# Reading a minibinder's interface with a DUF1840 protein

The target, a DUF1840 domain-containing protein from Burkholderiales: MLYKFKSKAGADVIMLQPHGDQALQVLGREPSTTGIFQLSDLPSLIQRAEAAIADEQSAQERAQAEAQAEGRKPPARPEVALRQRLWPLLELMRAAAAAQADVTWGV

The starting minibinder, 84 residues long: SMSLEEILKKAAKFIYEFFYGEPAPEVESMKIESDKTITGVVGNIKIRVVIDGQLANVKYYFLDEPDKSYVLQLSLKELENYNQ

A model of the two together, with the target as the first chain:
Amino acid sequence: MLYKFKSKAGADVIMLQPHGDQALQVLGREPSTTGIFQLSDLPSLIQRAEAAIADEQSAQERAQAEAQAEGRKPPARPEVALRQRLWPLLELMRAAAAAQADVTWGV
Amino acid sequence: SMSLEEILKKAAKFIYEFFYGEPAPEVESMKIESDKTITGVVGNIKIRVVIDGQLANVKYYFLDEPDKSYVLQLSLKELENYNQ
């Protein structure tokens, strides 16, 4: 199953199901085959995505610093960062907010 | 590791087969636009791939509807493992 996030403000954003599930969870939403990010919610959703991206980066920096201080090999980083995974959807949400439009999927 | 041409071919195969459910034709008109960017055509679909680390950012549109575009992300590992 693929997610197809749509808004009149930009190109459709297609995500494989595990990545769309992750994106919705980061945004505080239950994974669902249909849904809407209403315009009124977009600023808080954008802030939540930005915070999650910053939190992942900080956690990785802390884990690296702790491993180095203890003389251990730093933990493996994911091959694709959360920022990279979320970026097209975040851009669509930003464009939708600027255009005063909703973002939808599955409808 | 895959070359830009191999990445484009696999992304094009994924997209074409997703939309049509049939084996993709050969990619044509391949053009390397930078060390991380390649374009090409598969059937009626124009595709642009931009590499960002281990991620392929794919933008495409149908030639008869150039005003409607699509964005898809695939990791290089997902592309290597793509099997129909």
């Amino acid at each position: 199953m693929l997610y197809k996030f749509k808004s009149k403000a930009g190109a459709d954003v297609i995500m494989l199901q595990p990545h769309g599930d992750q994106a919705l969870q980061v945004l505080g939403r239950e994974p669902s085959t249909t849904g809407i990010f209403q315009l009124s919610d977009l600023p808080s959703l954008i802030q939540r995505a930005e915070a999650a991206i910053a939190d992942e980066q900080s956690a990785q920096e802390r884990a690296q610093a702790e491993a180095q201080a203890e003389g251990r090999k730093p933990p493996a980083r994911p091959e694709v960062a959360l920022r990279q995974r979320l970026w097209p959807l975040l851009e669509l949400m930003r464009a939708a907010a600027a255009a005063q439009a909703d973002v939808t999927w599955g409808v | 590791s895959m070359s830009l041409e191999e990445i484009l071919k696999k992304a094009a195969k994924f997209i074409y087969e997703f939309f049509y459910g049939e084996p993709a034709p050969e990619v044509e008109s391949m053009k390397i636009e930078s060390d991380k960017t390649i374009t090409g055509v598969v059937g009626n679909i124009k595709i642009r791939v931009v590499i960002d680390g281990q991620l392929a950012n794919v933008k495409y549109y149908f030639l008869d509807e150039p005003d409607k575009s699509y964005v898809l992300q695939l990791s290089l590992k997902e592309l290597e493992n793509y099997n129909q």

The site is a strand edge with a helical patch beside it. Binder strand 5 pairs backbone to backbone with target D12 and I14, while nearby binder side chains reach target H19, E79, V80, Q84, R85 and P88. All structures and binding effects here are computed, not measured.

Each design makes one or two swaps in the template, meaning the best binder so far.

## The paired strand and the helical patch

Q: Does D52T do anything to binding at all?

A: Yes, it is predicted to weaken it greatly. D52, on binder strand 3, hydrogen-bonds to target Q84 through both backbone and side chain. With threonine, no reliable bound structure emerges, perhaps because its hydroxyl cannot stand in for the carboxylate.

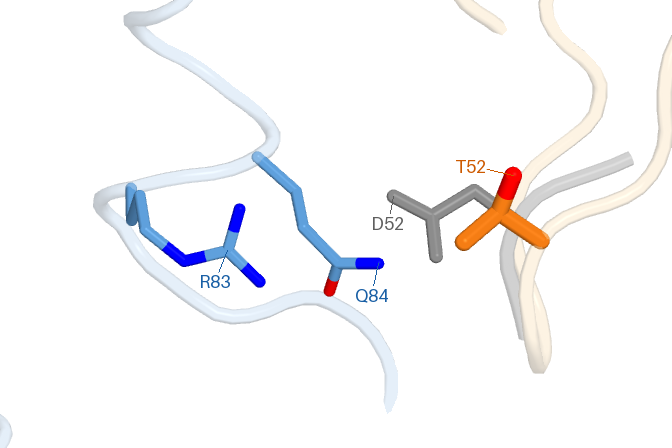
D52T near target R83 and Q84, with the old side chain gray, the new one orange and target residues blue. Here and below, any dashes link polar atoms that lie close in one sampled model; the text counts only contacts that most of the models share.

Q: Does S69K improve binding?

A: Yes, a predicted improvement, and it becomes the template. This strand 5 position keeps its backbone bond to target D12, and lysine's longer chain adds packing against target A11, which may help. Binder Q73 also gains contact with target R85.

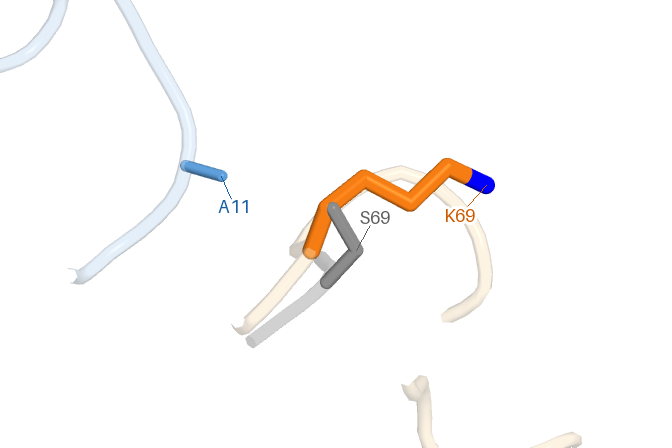
S69K beside target A11.

Q: Is the Q73M, E78S design worse at binding than the template?

A: Yes, far worse in the prediction. Binder Q73 hydrogen-bonds to the backbone of target Q84 and rests against R85 and P88. E78, on binder helix 2, touches target L16 and hydrogen-bonds to H19. The new design cannot be placed confidently, and neither swap can be blamed alone.

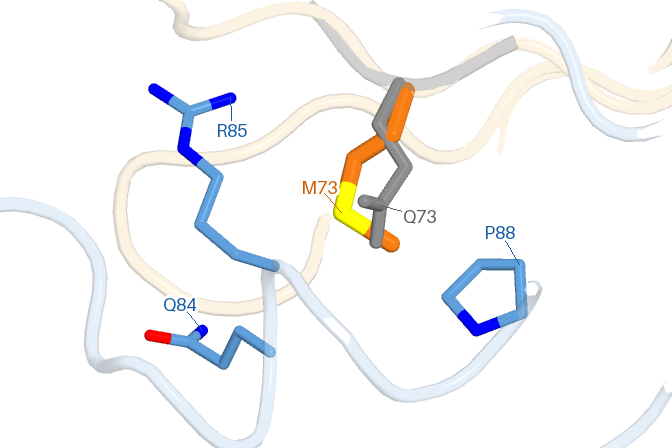
Q73M, laid onto the earlier design's pose, near target Q84, R85 and P88.

Q: Do V71M and Q73V together affect binding?

A: Yes, modelled binding weakens sharply. Binder V71 pairs with the backbone of target D12 and I14 and lies against P88. Methionine may fit awkwardly there, while valine at 73 cannot make glutamine's side-chain hydrogen bond. Without a dependable complex, both explanations are guesses.

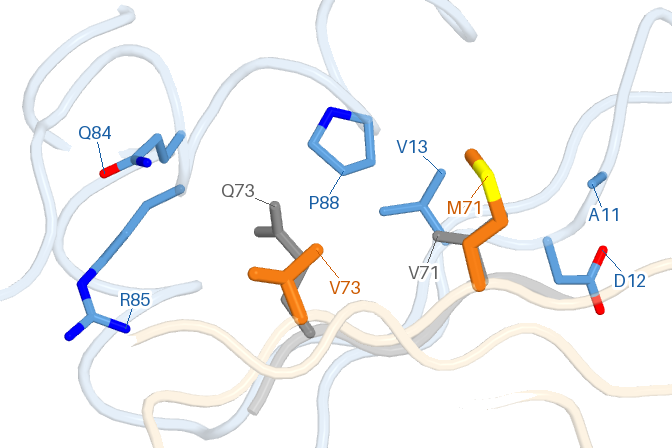
V71M and Q73V among target A11, D12, V13, Q84, R85 and P88.

Q: Is E78D an improvement?

A: No; predicted binding is neither better nor worse, so E78 stays. The shorter acid still touches target L16 but loses the bond to H19. Binder Q73 gains hydrogen bonds to the backbone of target I14 and R85, possibly compensating.

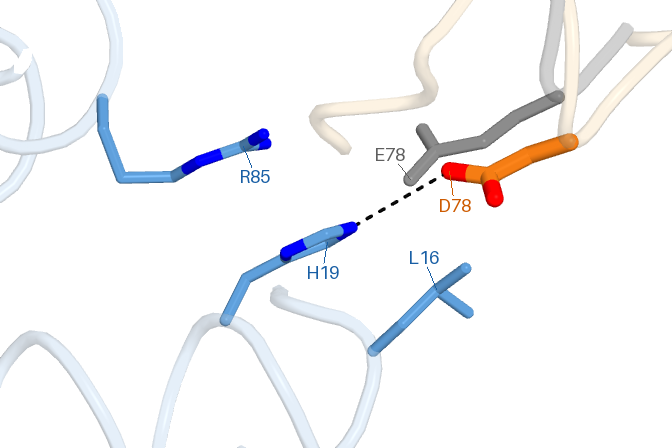
E78D with target L16, H19 and R85.

Q: Does the S75T design bind worse than the template?

A: No, it is predicted to be far better, and it takes over. Either residue only grazes target V80 and R85. Elsewhere, binder K68 gains a hydrogen bond to the backbone of target G10, and binder Q73 to those of target I14 and R85. Branched threonine suits strands, so it may steady strand 5.

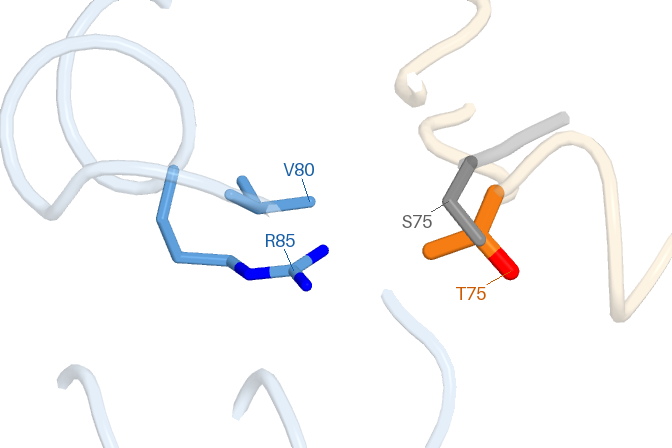
S75T near target V80 and R85.

## Around target K4 and I14

Q: Does F19V change binding?

A: Yes, it strengthens predicted binding and is carried forward. F19, on binder helix 1, only brushes target K4, and valine makes no consistent contact. Binder K69 also lets go of target A11, and binder Q73 loses its bond to target R85. These contacts do not explain the gain.

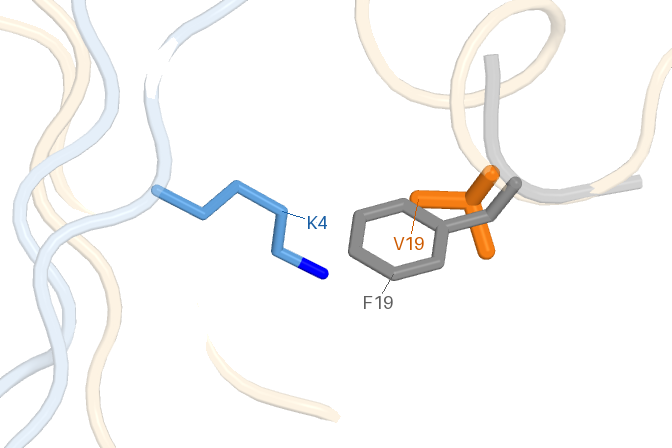
F19V beside target K4.

Q: Does L72Q represent an improvement?

A: No, a large predicted regression. L72, on binder strand 5, sits against target I14. Glutamine keeps that contact and even hydrogen-bonds to the I14 backbone, but one bond may not repay the cost of stripping water from an amide in a greasy spot.

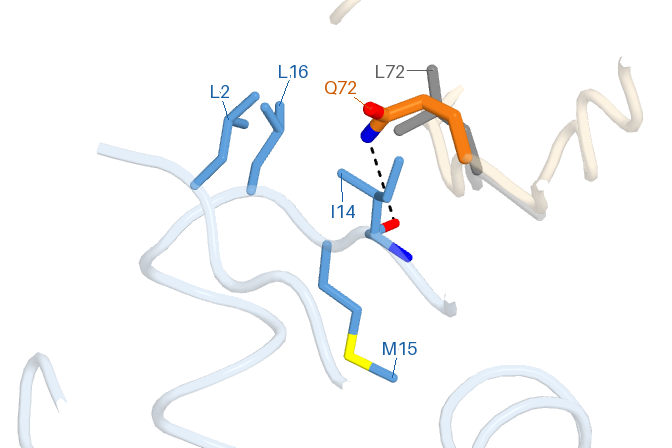
L72Q among target L2, I14, M15 and L16.

## Around target E79 and V80

Q: Is the Q54M, E78S design worse than the template?

A: Yes, computed binding is much worse. Binder loop residue Q54 leans on target E79, which methionine hardly meets. Serine at 78 gives up both target L16 and H19. Either loss could matter, since the swaps arrive together.

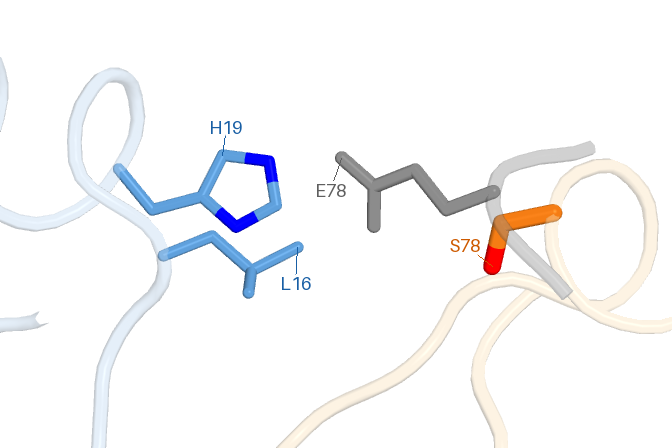
E78S with target L16 and H19.

Q: Do L55Q and E78T do anything to binding?

A: Yes, they are expected to weaken it severely. L55, on binder strand 4, nestles against target V80 and Q84. Glutamine makes that position polar, and threonine at 78 is probably too short to reach target H19. No trustworthy pose is available to check either idea.

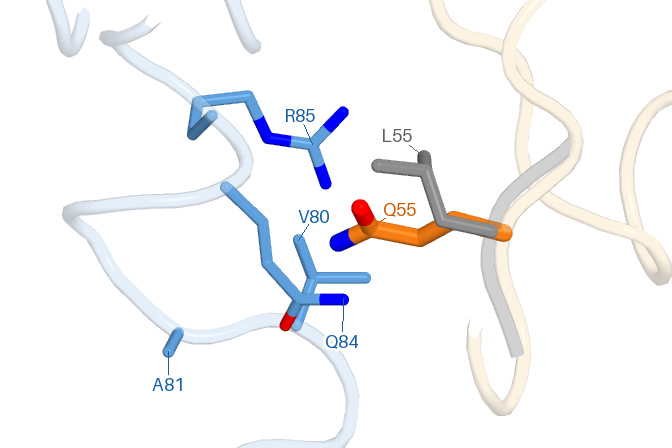
L55Q, laid onto the earlier design's pose, near target V80, A81, Q84 and R85.

Q: Does L55V improve on the template?

A: No; the prediction is about level, and L55 remains. Valine holds target V80 but loses Q84. Binder K69 regains target A11, and binder Q73 trades packing on target P88 for a hydrogen bond to R85. A smaller hydrophobic residue appears sufficient here.

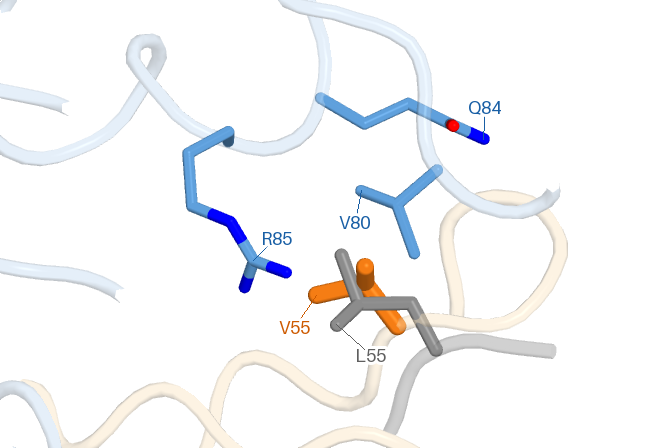
L55V with target V80, Q84 and R85.

Q: Is L55D worse than the template?

A: Yes, far worse in modelled binding. Leucine's packing on target V80 and Q84 gives way to an uncertain placement of the binder. Aspartate probably suits neither the nonpolar V80 nor the nearby negative charge of target E79.

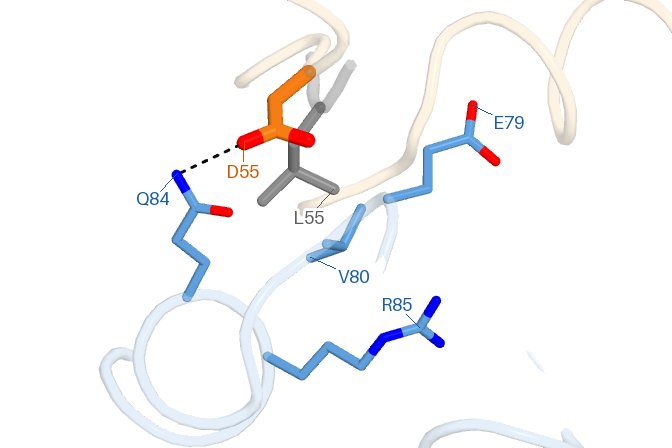
L55D near target E79, V80, Q84 and R85.

## Around target D12 and L2

Q: Does K68Q affect binding at all?

A: Not really, it is predicted to be neutral, and K68 stays. This binder loop lysine bonds to the backbone of target G10 and forms a salt bridge with D12. Glutamine replaces both with a hydrogen bond to D12, apparently a fair trade.

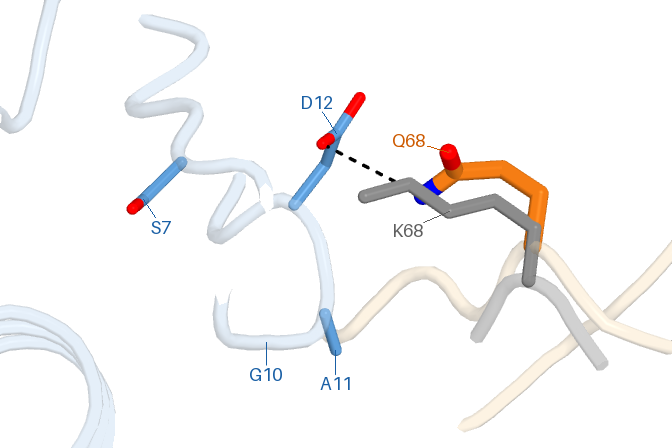
K68Q among target S7, G10, A11 and D12.

Q: Is the Y70K, V71R design an improvement?

A: No, a predicted regression. The strand pairing survives, binder K70 forms a salt bridge with target D12, and binder R71 forms one with target E91. However, binder K68 loses its own bridge to D12, and binder L55 leaves target Q84. The two lysines may be competing for one partner.

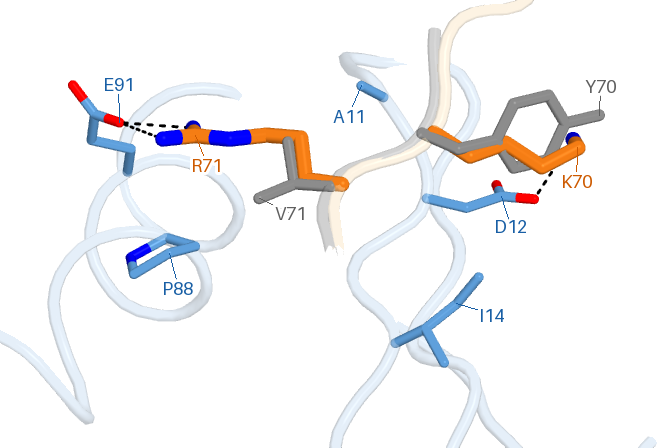
V71R and Y70K with target A11, D12, I14, P88 and E91.

Q: Does the F18E, V71I design bind worse than the template?

A: No, it is computed to bind better and becomes the template. Isoleucine keeps the strand pairing and target P88, and its extra carbon comes with new packing on target A11. Glutamate at 18, on binder helix 1, largely gives up target L2, while binder V19 meets target I14. The added packing may help, but neither swap is tested alone.

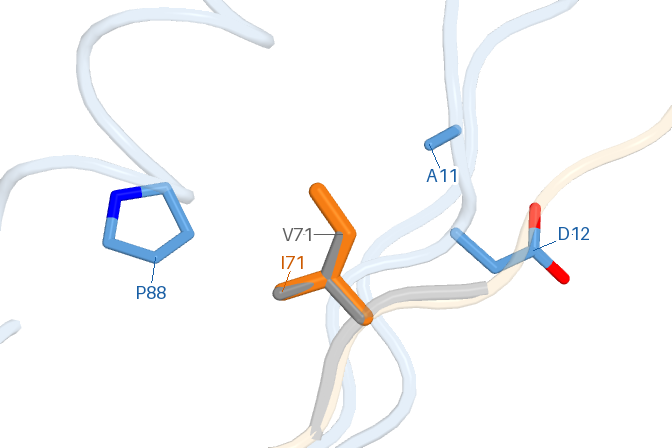
V71I beside target A11, D12 and P88.

Q: Does K69E make any difference?

A: Not really; predicted binding is comparable, and K69 is kept. Both residues bond to target D12 through the backbone, which may be why reversing the charge matters so little.

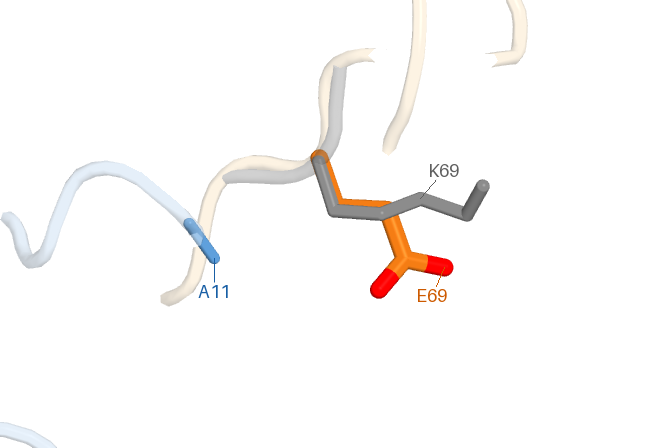
K69E beside target A11.

Q: Do E18V and Y70R improve binding?

A: No, the prediction worsens. Binder position 18 still only skims target L2. Arginine at 70 adds packing on target I14 and a salt bridge to D12, but binder V19 loses I14 and binder K68 loses target G10. Those losses may outweigh the gains.

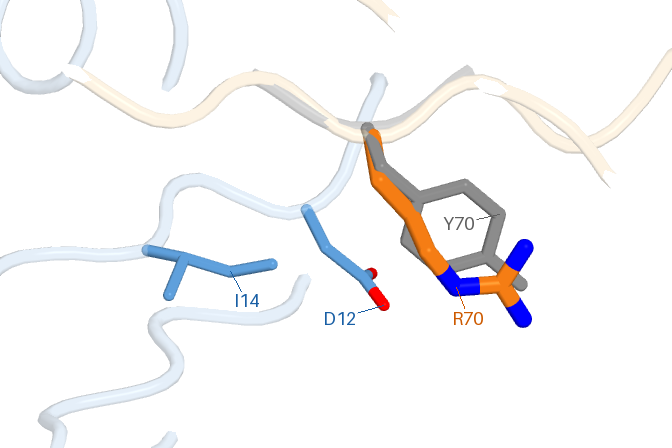
Y70R with target D12 and I14.

## The whole interface

The best design carries F18E, F19V, S69K, V71I and S75T. It is predicted to bind far better than the start, with a confidently modelled interface.

Its sequence: SMSLEEILKKAAKFIYEEVYGEPAPEVESMKIESDKTITGVVGNIKIRVVIDGQLANVKYYFLDEPDKKYILQLTLKELENYNQ

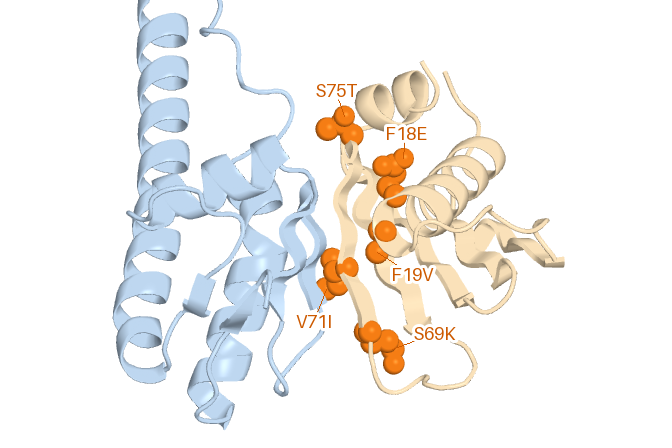
The final complex, with the target pale blue, the binder pale orange and side chains that differ from the start as orange spheres.

The predictions favor a binder strand paired with target D12 and I14. Along it, they favor isoleucine or valine at 71, hydrophobic leucine at 72, hydrogen-bonding glutamine at 73 and threonine at 75. Around it, they prefer aspartate at 52 for target Q84, a nonpolar residue at 55 for target V80, and an acid at 78 beside target L16. Binder positions 68 and 69 tolerate changes in charge, and 18 and 19 need no aromatic ring.

They disfavor threonine at binder position 52 and polar replacements for the leucines at 55 and 72. Designs that replace Q73, put a small hydroxyl residue at 78 or add positive charge at 70 also fall behind, though that evidence comes only from paired swaps.